# Design review: a nanobody against a Prevotellaceae metallohydrolase

Target, a D-Ala-D-Ala carboxypeptidase family metallohydrolase from Prevotellaceae (possibly one domain of it): MLIAGYRSPQLNRKVGGAANSNHLTGCAVDIRTSGYEQAIVYAAILINYAKESQQEFDELLIERNRYGAVWVHFAVRPKDNRHRVNFINA

Starting binder, a 124-residue nanobody (VHH): QVQLQESGGGLVQAGGSLRLSCAASGRSVGIIFSGWFRQAPGKEREFVATVVRGSPIIVYADFVKGRFTLSRDNAKNMVYLQMNSLKPEDTAVYYCGALGAIGHGNTTHPTFYWGQGTQVTVSS

Folding the sequences together gives this model.
């Protein structure tokens, strides 16, 4: 389930997003999950799809906040994609 | 079906070291993710370290700060976590987690497996 895409600079500051967030350019999505199990499955599917279709991506992050919510952040850029994969304990 | 078994936990003084092992057994499925997670009493399970098959990149949680090293032996279906400079806040049950790919067809959904956990206790 998609829970976030583009964020305006004002909304981005209100939710504590980084100033250069991929959400500000509309090139990122956050996908709600039921926990690490589902998030890792989603991440594996996205990595496999990108590899097989030769699609570039900038970030694939499994993020968790202090309340225990876990989501997948997937971002692409027009160029200079980093292929960054990480787990973030926020 | 894949079974995961952790070992190597125990009681250690702060500053000490432990080496955790995770053995995967069961039906032959491709393991495409292996990792370590931990859960302290009263807290949610949190990520520690992981590796994805076919990638040399190992991802660590920020709190690790170079103290832990994940390694693997694909021939033996083993994943290890070397834990150095242990602190009391590292006290937790450590779980091995793995994602197996099942072959093609209408039943081919990746399945995530947990081990039963191994207790790590770091005394001050």
């Amino acid at each position: 389930m998609l829970i976030a895409g583009y964020r305006s600079p004002q909304l981005n500051r209100k939710v504590g997003g980084a100033a250069n967030s991929n959400h500000l350019t509309g090139c990122a999505v956050d996908i709600r999950t039921s926990g690490y199990e589902q998030a890792i499955v989603y991440a594996a599917i996205l990595i496999n799809y990108a590899k097989e279709s030769q699609q570039e991506f900038d970030e694939l992050l499994i993020e968790r906040n202090r309340y225990g919510a876990v989501w997948v952040h997937f971002a692409v850029r027009p160029k200079d994609n980093r292929h960054r994969v990480n787990f973030i304990n926020a | 079906q894949v079974q995961l078994q952790e070992s190597g936990g125990g009681l250690v003084q702060a500053g000490g070291s432990l080496r955790l092992s995770c053995a995967a057994s069961g039906r032959s499925v491709g393991i495409i993710f292996s990792g370590w997670f931990r859960q302290a009493p009263g807290k949610e399970r949190e990520f520690v370290a992981t590796v994805v098959r076919g990638s040399p990149i190992i991802v660590y949680a920020d709190f690790v700060k170079g103290r832990f090293t994940l390694s693997r032996d694909n021939a033996k279906n083993m994943v290890y976590l070397q834990m150095n400079s242990l602190k009391p806040e590292d006290t937790a049950v450590y779980y091995c987690g793995a994602l197996g790919a099942i072959g093609h067809g209408n039943t081919t959904h990746p399945t995530f497996y947990w081990g039963q956990g191994t207790q790590v206790t770091v005394s001050s």

The site spans a helical stretch of the target (Tyr36, Glu37, Ile40, Val41, Ala43, Ala44, Ile47, Asn48, Lys51), strand residues Arg64, Val85, Asn86 and Phe87, and His83 in a loop. Numbering is sequential along each chain and follows no antibody scheme.

All structures and outcomes here are model predictions, untested by experiment. Each variant is built on and compared with the baseline, the best design so far. Swaps always refer to binder residues.

## Gly54→Val and Ser55→Glu

The binder is changed at two neighbouring CDR2 positions, Gly54→Val and Ser55→Glu. The starting design has no reliable pose, so neither original residue has assignable contacts. What follows is a predicted improvement in binding, and this variant becomes the baseline.

Val54 rests against target Ile47 and Lys51, while Glu55 finds no consistent partner. Valine plausibly supplies a nonpolar surface, absent in glycine, for the isoleucine and the lysine's hydrocarbon stem, although the two swaps cannot be separated.

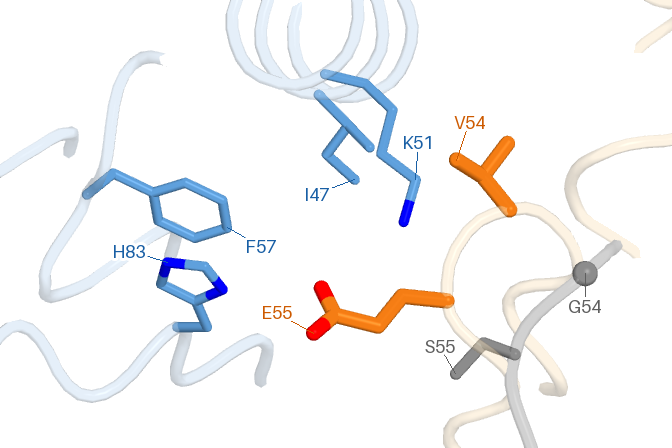
Gly54→Val and Ser55→Glu near target Ile47, Lys51, Phe57 and His83, with old side chains gray, new ones orange and target residues blue, as in all close-ups. Here and below, any dashes link polar atoms that lie close in one sampled model; the text goes by what most predictions agree on, which may be fewer bonds.

## Phe33→Ala and Pro110→Leu

Phe33 in CDR1 lies against target Ile40, and Pro110 in CDR3 only grazes target Val41. With Phe33→Ala and Pro110→Leu, predicted engagement with the target fades sharply, and the baseline stays.

The variant has no dependable pose. Losing the ring may leave a gap beside Ile40, but removing proline could also loosen CDR3.

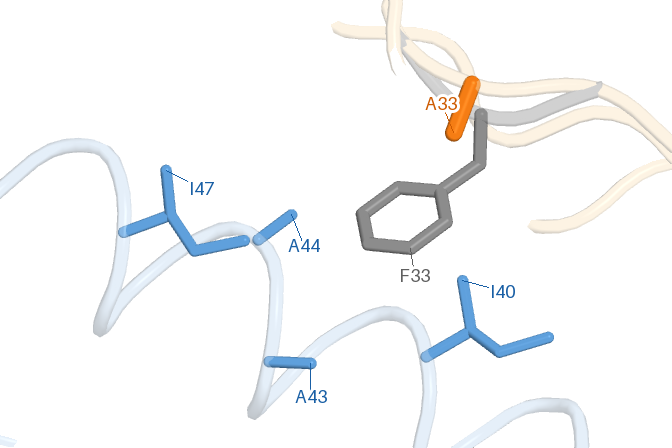
Phe33→Ala laid onto the earlier design's pose, with target Ile40, Ala43, Ala44 and Ile47.

## Phe33→Ala and Glu55→Leu

Here Phe33→Ala, at the contact with target Ile40, is paired with Glu55→Leu, at a position with no steady partner. The computed result for binding is a large loss relative to the baseline, and both swaps are dropped.

Again no reliable pose emerges. Ala33 is common to both setbacks, which suggests that this position needs bulk, though it is never tried alone.

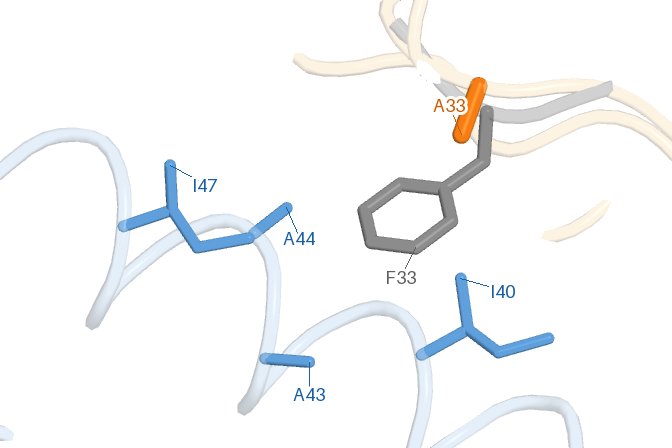
Phe33→Ala overlaid on the earlier design's pose, beside target Ile40, Ala43, Ala44 and Ile47.

## Val52→Phe and Gly100→Leu

Val52 in CDR2 just brushes target Ile47, and Gly100 in CDR3 has no lasting contact. Here is what Val52→Phe with Gly100→Leu does: it greatly raises predicted affinity, giving a new baseline.

Phe52 reaches target Ile40, Ala43, Ala44, Ile47, Val85 and Phe87, spanning helix and strand. The small alanines probably leave a hydrophobic hollow that a ring can fill and valine cannot. Leu100 makes no steady contact, so Phe52 is the likelier contributor, though an indirect effect on CDR3 remains possible. Binder Glu55 also gains target Ile47, while binder Ile57 loses target Val85.

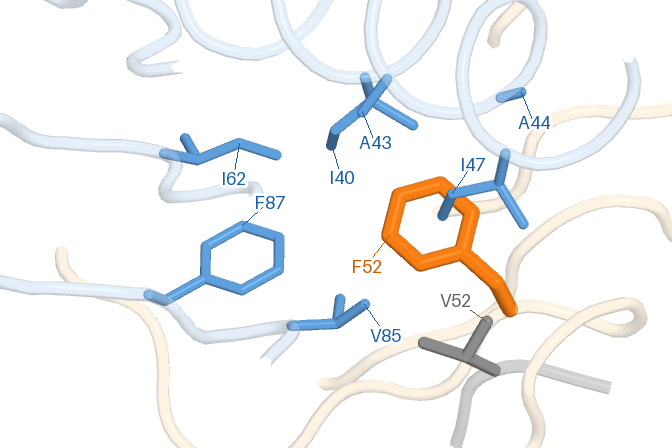
Val52→Phe among target Ile40, Ala43, Ala44, Ile47, Ile62, Val85 and Phe87.

## Val54→Ile and Phe112→Tyr

Val54 touches target Ile47 and Lys51, and Phe112 in CDR3 sits against target Glu37 and Ile40. For the modelled complex, Val54→Ile with Phe112→Tyr is an affinity-reducing change and is not kept.

Both new residues retain the old partners, and Ile54 adds target Asn48. Binder Phe37 gains target Phe87, and binder Glu44 trades target Gly68 for a salt bridge with Arg64. However, binder Phe52 loses target Ile40, and binder Glu55 loses target Ile47. The larger side chains may nudge CDR2 from its seat, but the contacts give no clear explanation.

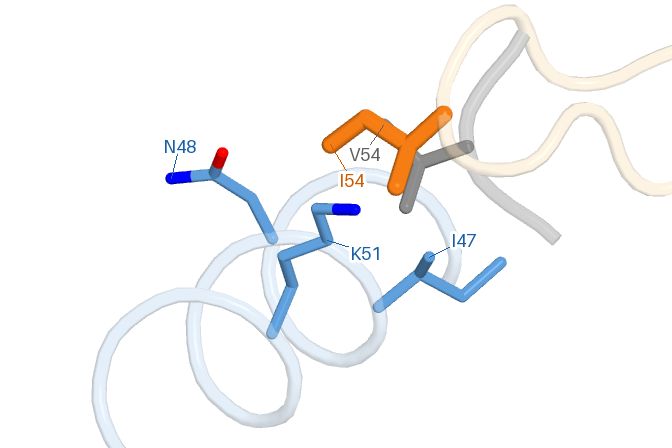
Val54→Ile beside target Ile47, Asn48 and Lys51.

## Phe52→Gln and Phe112→Val

Phe52 fills the hollow between the target's helix and strand, while Phe112 covers target Glu37 and Ile40. In the predictions, Phe52→Gln with Phe112→Val appears to compromise binding severely, so the baseline holds.

No convincing pose remains. Glutamine would put a polar amide among hydrocarbon side chains, and valine offers less surface than a ring. Either could be costly.

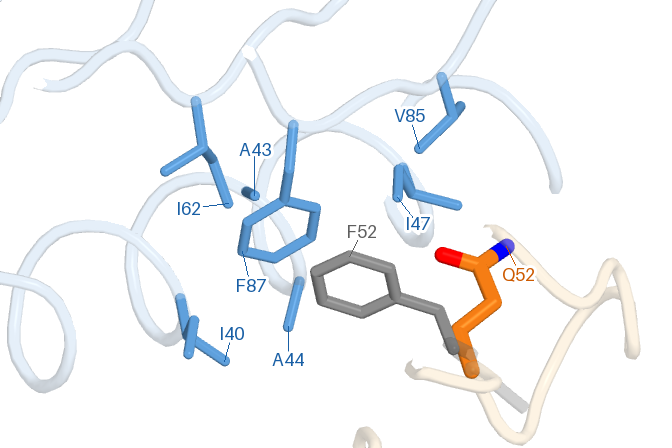
Phe52→Gln placed on the earlier design's pose, with target Ile40, Ala43, Ala44, Ile47, Ile62, Val85 and Phe87.

## Leu99→Ile and Phe112→Val

CDR3 is changed by Leu99→Ile and Phe112→Val. Leu99 contacts target Ile40 and Val41, and Phe112 contacts target Glu37 and Ile40. What follows is a major impairment of predicted binding, and the variant is set aside.

The pose shifts. Ile99 keeps both partners, but Val112 reaches only Glu37. Binder Phe37 moves from target Tyr36 to Ile40, binder Phe33 loses target Phe87, and binder Ile32 settles on target Ala44. The salt bridge from binder Glu44 to target Arg64 appears here too. Two side chains branched close to the backbone may fit this helix face poorly, forcing the nanobody to reposition.

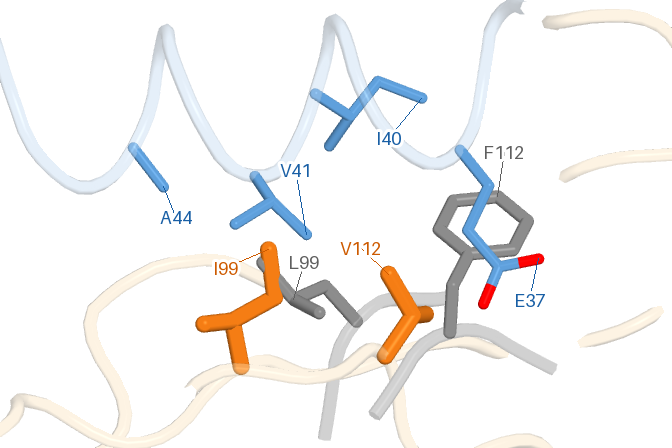
Leu99→Ile and Phe112→Val with target Glu37, Ile40, Val41 and Ala44.

## Glu55→Ser and Phe112→Trp

In the baseline, Glu55 leans on target Ile47 and Val85 and hydrogen-bonds to target His83. Phe112 meets target Glu37 and Ile40. With Glu55→Ser and Phe112→Trp, modelled engagement falls steeply, and neither swap is carried forward.

The model cannot place this variant with confidence. Serine may be too short to reach His83, and tryptophan may be too large for the space beside the helix.

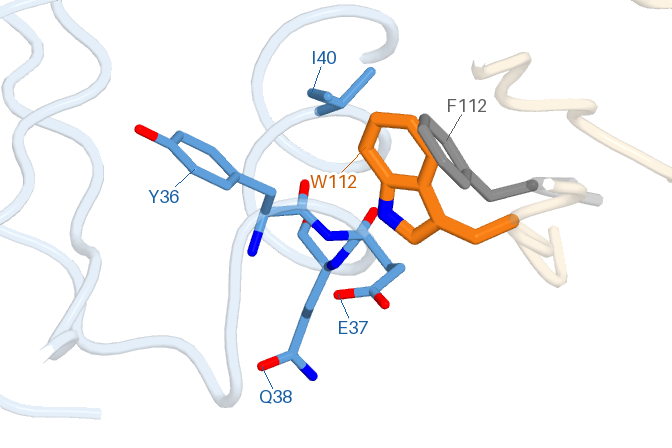
Phe112→Trp laid onto the earlier design's pose, near target Tyr36, Glu37, Gln38 and Ile40.

## Phe52→Ile and Phe112→Asn

Phe52→Ile and Phe112→Asn replace the rings in the target's hydrophobic hollow and against its Glu37 and Ile40, respectively. The predicted result is a heavy loss of binding relative to the baseline, which is retained.

There is no reliable pose to inspect. Isoleucine is hydrophobic but lacks the ring's reach, while asparagine is a poor chemical match for Ile40. Their shares of the loss are unknown.

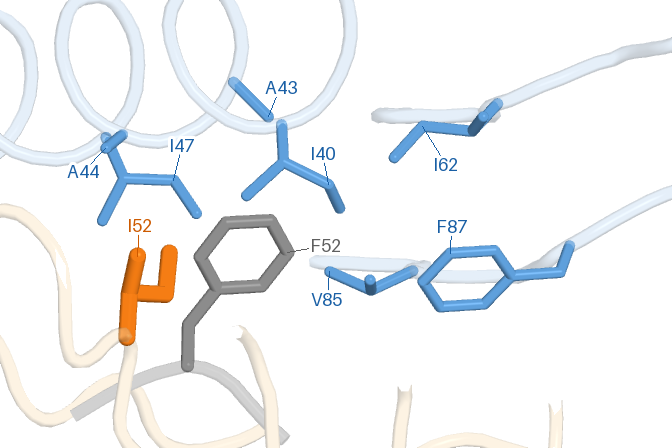
Phe52→Ile with target Ile40, Ala43, Ala44, Ile47, Ile62, Val85 and Phe87.

## Phe52→Leu and Phe112→Val

Phe52 bridges the target's helix and strand, and Phe112 touches target Glu37 and Ile40. Substituting Phe52→Leu and Phe112→Val markedly lowers computed affinity, leaving the baseline in place.

This time a pose survives. Val112 keeps both partners, but Leu52 holds only target Val85, and binder Glu55 loses target Ile47 and its hydrogen bond to His83. New contacts from binder Phe37 to target Ile40 and binder Pro110 to target Val41 do not appear to compensate. The pattern suggests that position 52 needs size and shape as well as hydrophobicity.

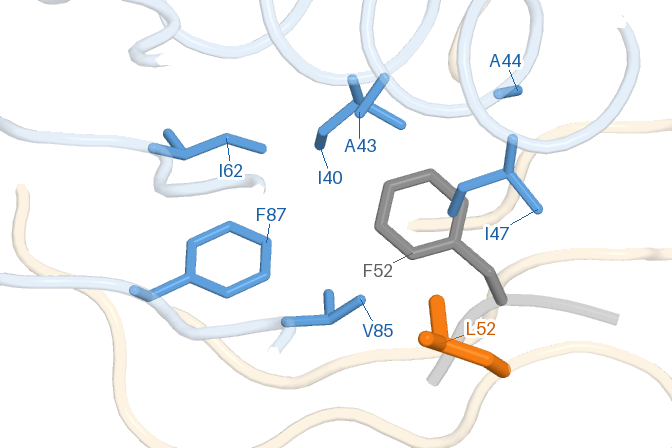
Phe52→Leu with target Ile40, Ala43, Ala44, Ile47, Ile62, Val85 and Phe87.

## Leu99→Phe and Phe112→Leu

Leu99→Phe and Phe112→Leu exchange the side chains of two CDR3 residues that share target Ile40, with Leu99 also touching Val41 and Phe112 touching Glu37. For the complex, this is predicted to be a strongly affinity-reducing change, and it is discarded.

No trustworthy pose results. Composition is unchanged, so placement presumably matters: a ring may crowd position 99, or leucine may underfill position 112.

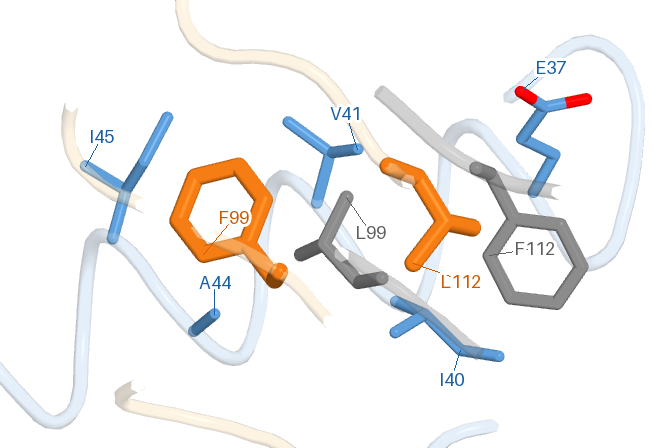
Leu99→Phe and Phe112→Leu with target Glu37, Ile40, Val41, Ala44 and Ile45.

## Ile32→Tyr and Phe33→Tyr

In CDR1, Ile32 skims target Ala44, and Phe33 rests on target Ile40 and Phe87. According to the model, Ile32→Tyr with Phe33→Tyr appears to boost binding, and the variant becomes the baseline.

Tyr32 has no steady partner, and Tyr33 keeps only Ile40. In the framework, binder Phe37 gains target Ile40, and binder Glu44 leaves target Gly68 to form the salt bridge with Arg64. Binder Phe52 gives up target Ile40 and Val85. The complex may be settling toward the framework, but the contacts do not fully explain the gain, since that salt bridge also occurs in poorer variants.

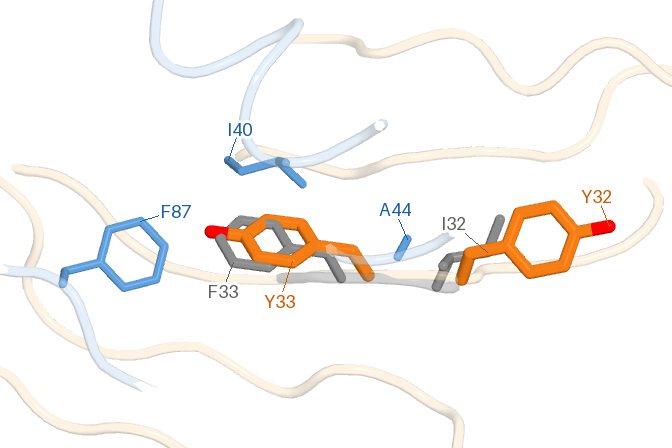
Phe33→Tyr and Ile32→Tyr near target Ile40, Ala44 and Phe87.

## Ser28→Thr and Ala101→Glu

The binder is changed by Ser28→Thr in CDR1 and Ala101→Glu in CDR3, neither at a position with steady target contact. Essentially no net effect on binding is predicted, so the baseline stays.

The new residues also remain clear of the target, which probably explains why even an added charge is tolerated.

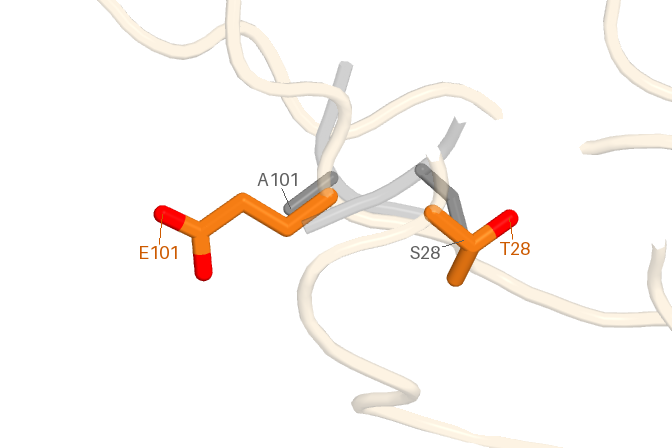
Ser28→Thr and Ala101→Glu, with no target residue close enough to draw.

## Ser28→Thr and Pro56→Gly

Neither Ser28 nor Pro56, in CDR2, has a lasting hold on the target. With Ser28→Thr and Pro56→Gly, predicted engagement remains about steady, and the swaps are not adopted.

Neither replacement gains a contact. Glycine usually makes a loop more flexible, but the modelled binding does not seem to depend on this proline.

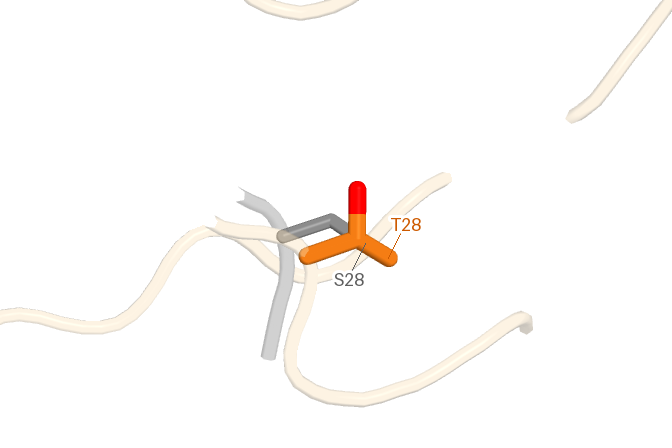
Ser28→Thr, with no target residue near enough to show.

## Gly103→Leu and Thr108→Leu

Gly103→Leu and Thr108→Leu alter CDR3 positions that lack consistent target partners. The computed result for binding is rough parity with the baseline, which is kept.

Both leucines stay off the target. Added hydrophobic bulk seems to bring nothing without a surface to bury it against.

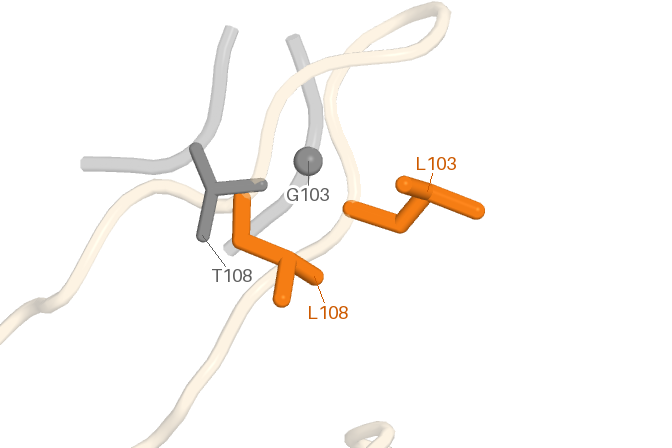
Gly103→Leu and Thr108→Leu, with no target residue within drawing range.

## Phe52→Asn and Phe112→Leu

Phe52 now contacts target Ala43, Ala44 and Ile47, while Phe112 still meets target Glu37 and Ile40. Introducing Phe52→Asn and Phe112→Leu lowers predicted affinity drastically, and the baseline is unchanged.

No dependable pose is found. A short polar amide probably suits the hollow poorly, although the simultaneous loss of the ring at 112 prevents assigning the effect to one swap.

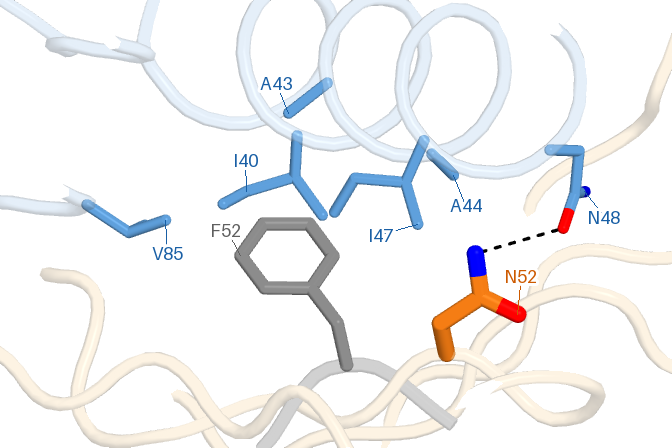
Phe52→Asn with target Ile40, Ala43, Ala44, Ile47, Asn48 and Val85.

## Val54→Ser and Val59→Ser

In CDR2, Val54 lies against target Ile47, Asn48 and Lys51, and Val59 against target Val85 and Asn86. For the modelled complex, Val54→Ser with Val59→Ser is a large affinity-reducing change and is not retained.

Ser54 only grazes its partners. Ser59 keeps Asn86 and hydrogen-bonds to the backbone of Val85, while binder Tyr33 and Phe52 regain target Phe87 and Val85, respectively. The lost nonpolar packing probably outweighs these additions, since a new hydrogen bond largely replaces one made with water.

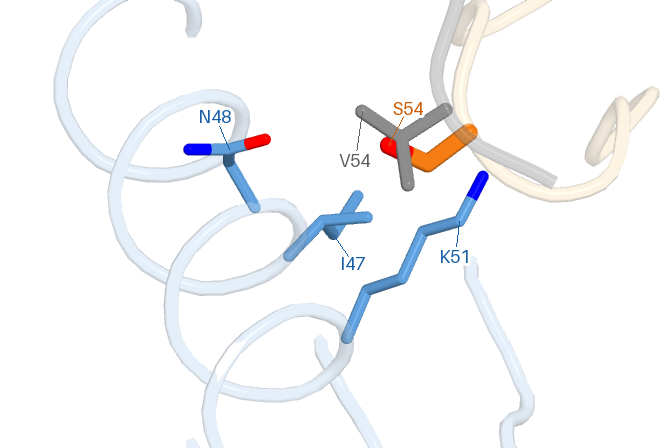
Val54→Ser beside target Ile47, Asn48 and Lys51.

## The resulting design

The best design overall carries Ile32→Tyr, Phe33→Tyr, Val52→Phe, Gly54→Val, Ser55→Glu and Gly100→Leu. It is predicted to bind far better than the start, with a confidently modelled interface.

Final sequence: QVQLQESGGGLVQAGGSLRLSCAASGRSVGIYYSGWFRQAPGKEREFVATVFRVEPIIVYADFVKGRFTLSRDNAKNMVYLQMNSLKPEDTAVYYCGALLAIGHGNTTHPTFYWGQGTQVTVSS

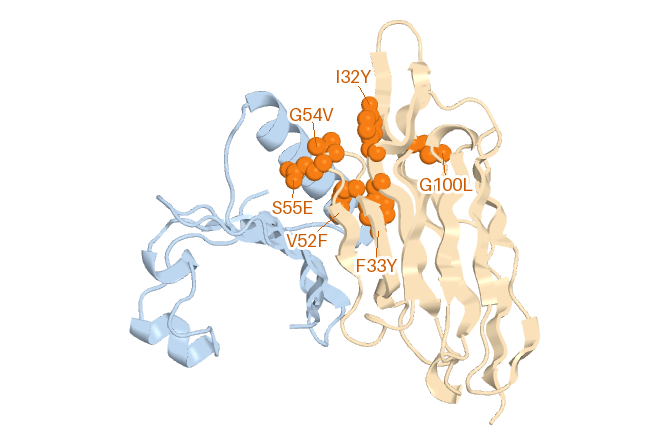
The whole final complex, with the target pale blue, the binder pale orange and side chains that differ from the start as orange spheres.

## What the target wants from a binder

The predictions favor nonpolar coverage of the target's helix and adjacent strand. On the helix, binder Phe52 covers Ala43, Ala44 and Ile47, and binder Val54 meets Ile47, Asn48 and Lys51. Binder Tyr33 and Phe112 flank target Ile40, while binder Leu99 contacts target Val41. On the strand, binder Ile57 and Val59 cover Val85, and binder Phe47 and Thr50 meet Phe87.

The framework completes the interface. Binder Phe37 rests on target Tyr36 and Ile40, and binder Trp114 hydrogen-bonds to target Glu37. Target Arg64 pairs with binder Glu44 and hydrogen-bonds to the backbone of binder Arg45.

The favored side chains are phenylalanine at binder positions 52 and 112, an aromatic ring at 33, valine at 54 and 59, and leucine at 99. Because every swap comes paired, these preferences are inferences. The predictions argue against smaller or polar residues at 52, alanine at 33 and serines at both 54 and 59. Every variant replacing Phe112 fares worse, even with another aromatic. The swaps tried at 28, 56, 101, 103 and 108 make little predicted difference, so the model favors attention to shape at the positions that meet the target.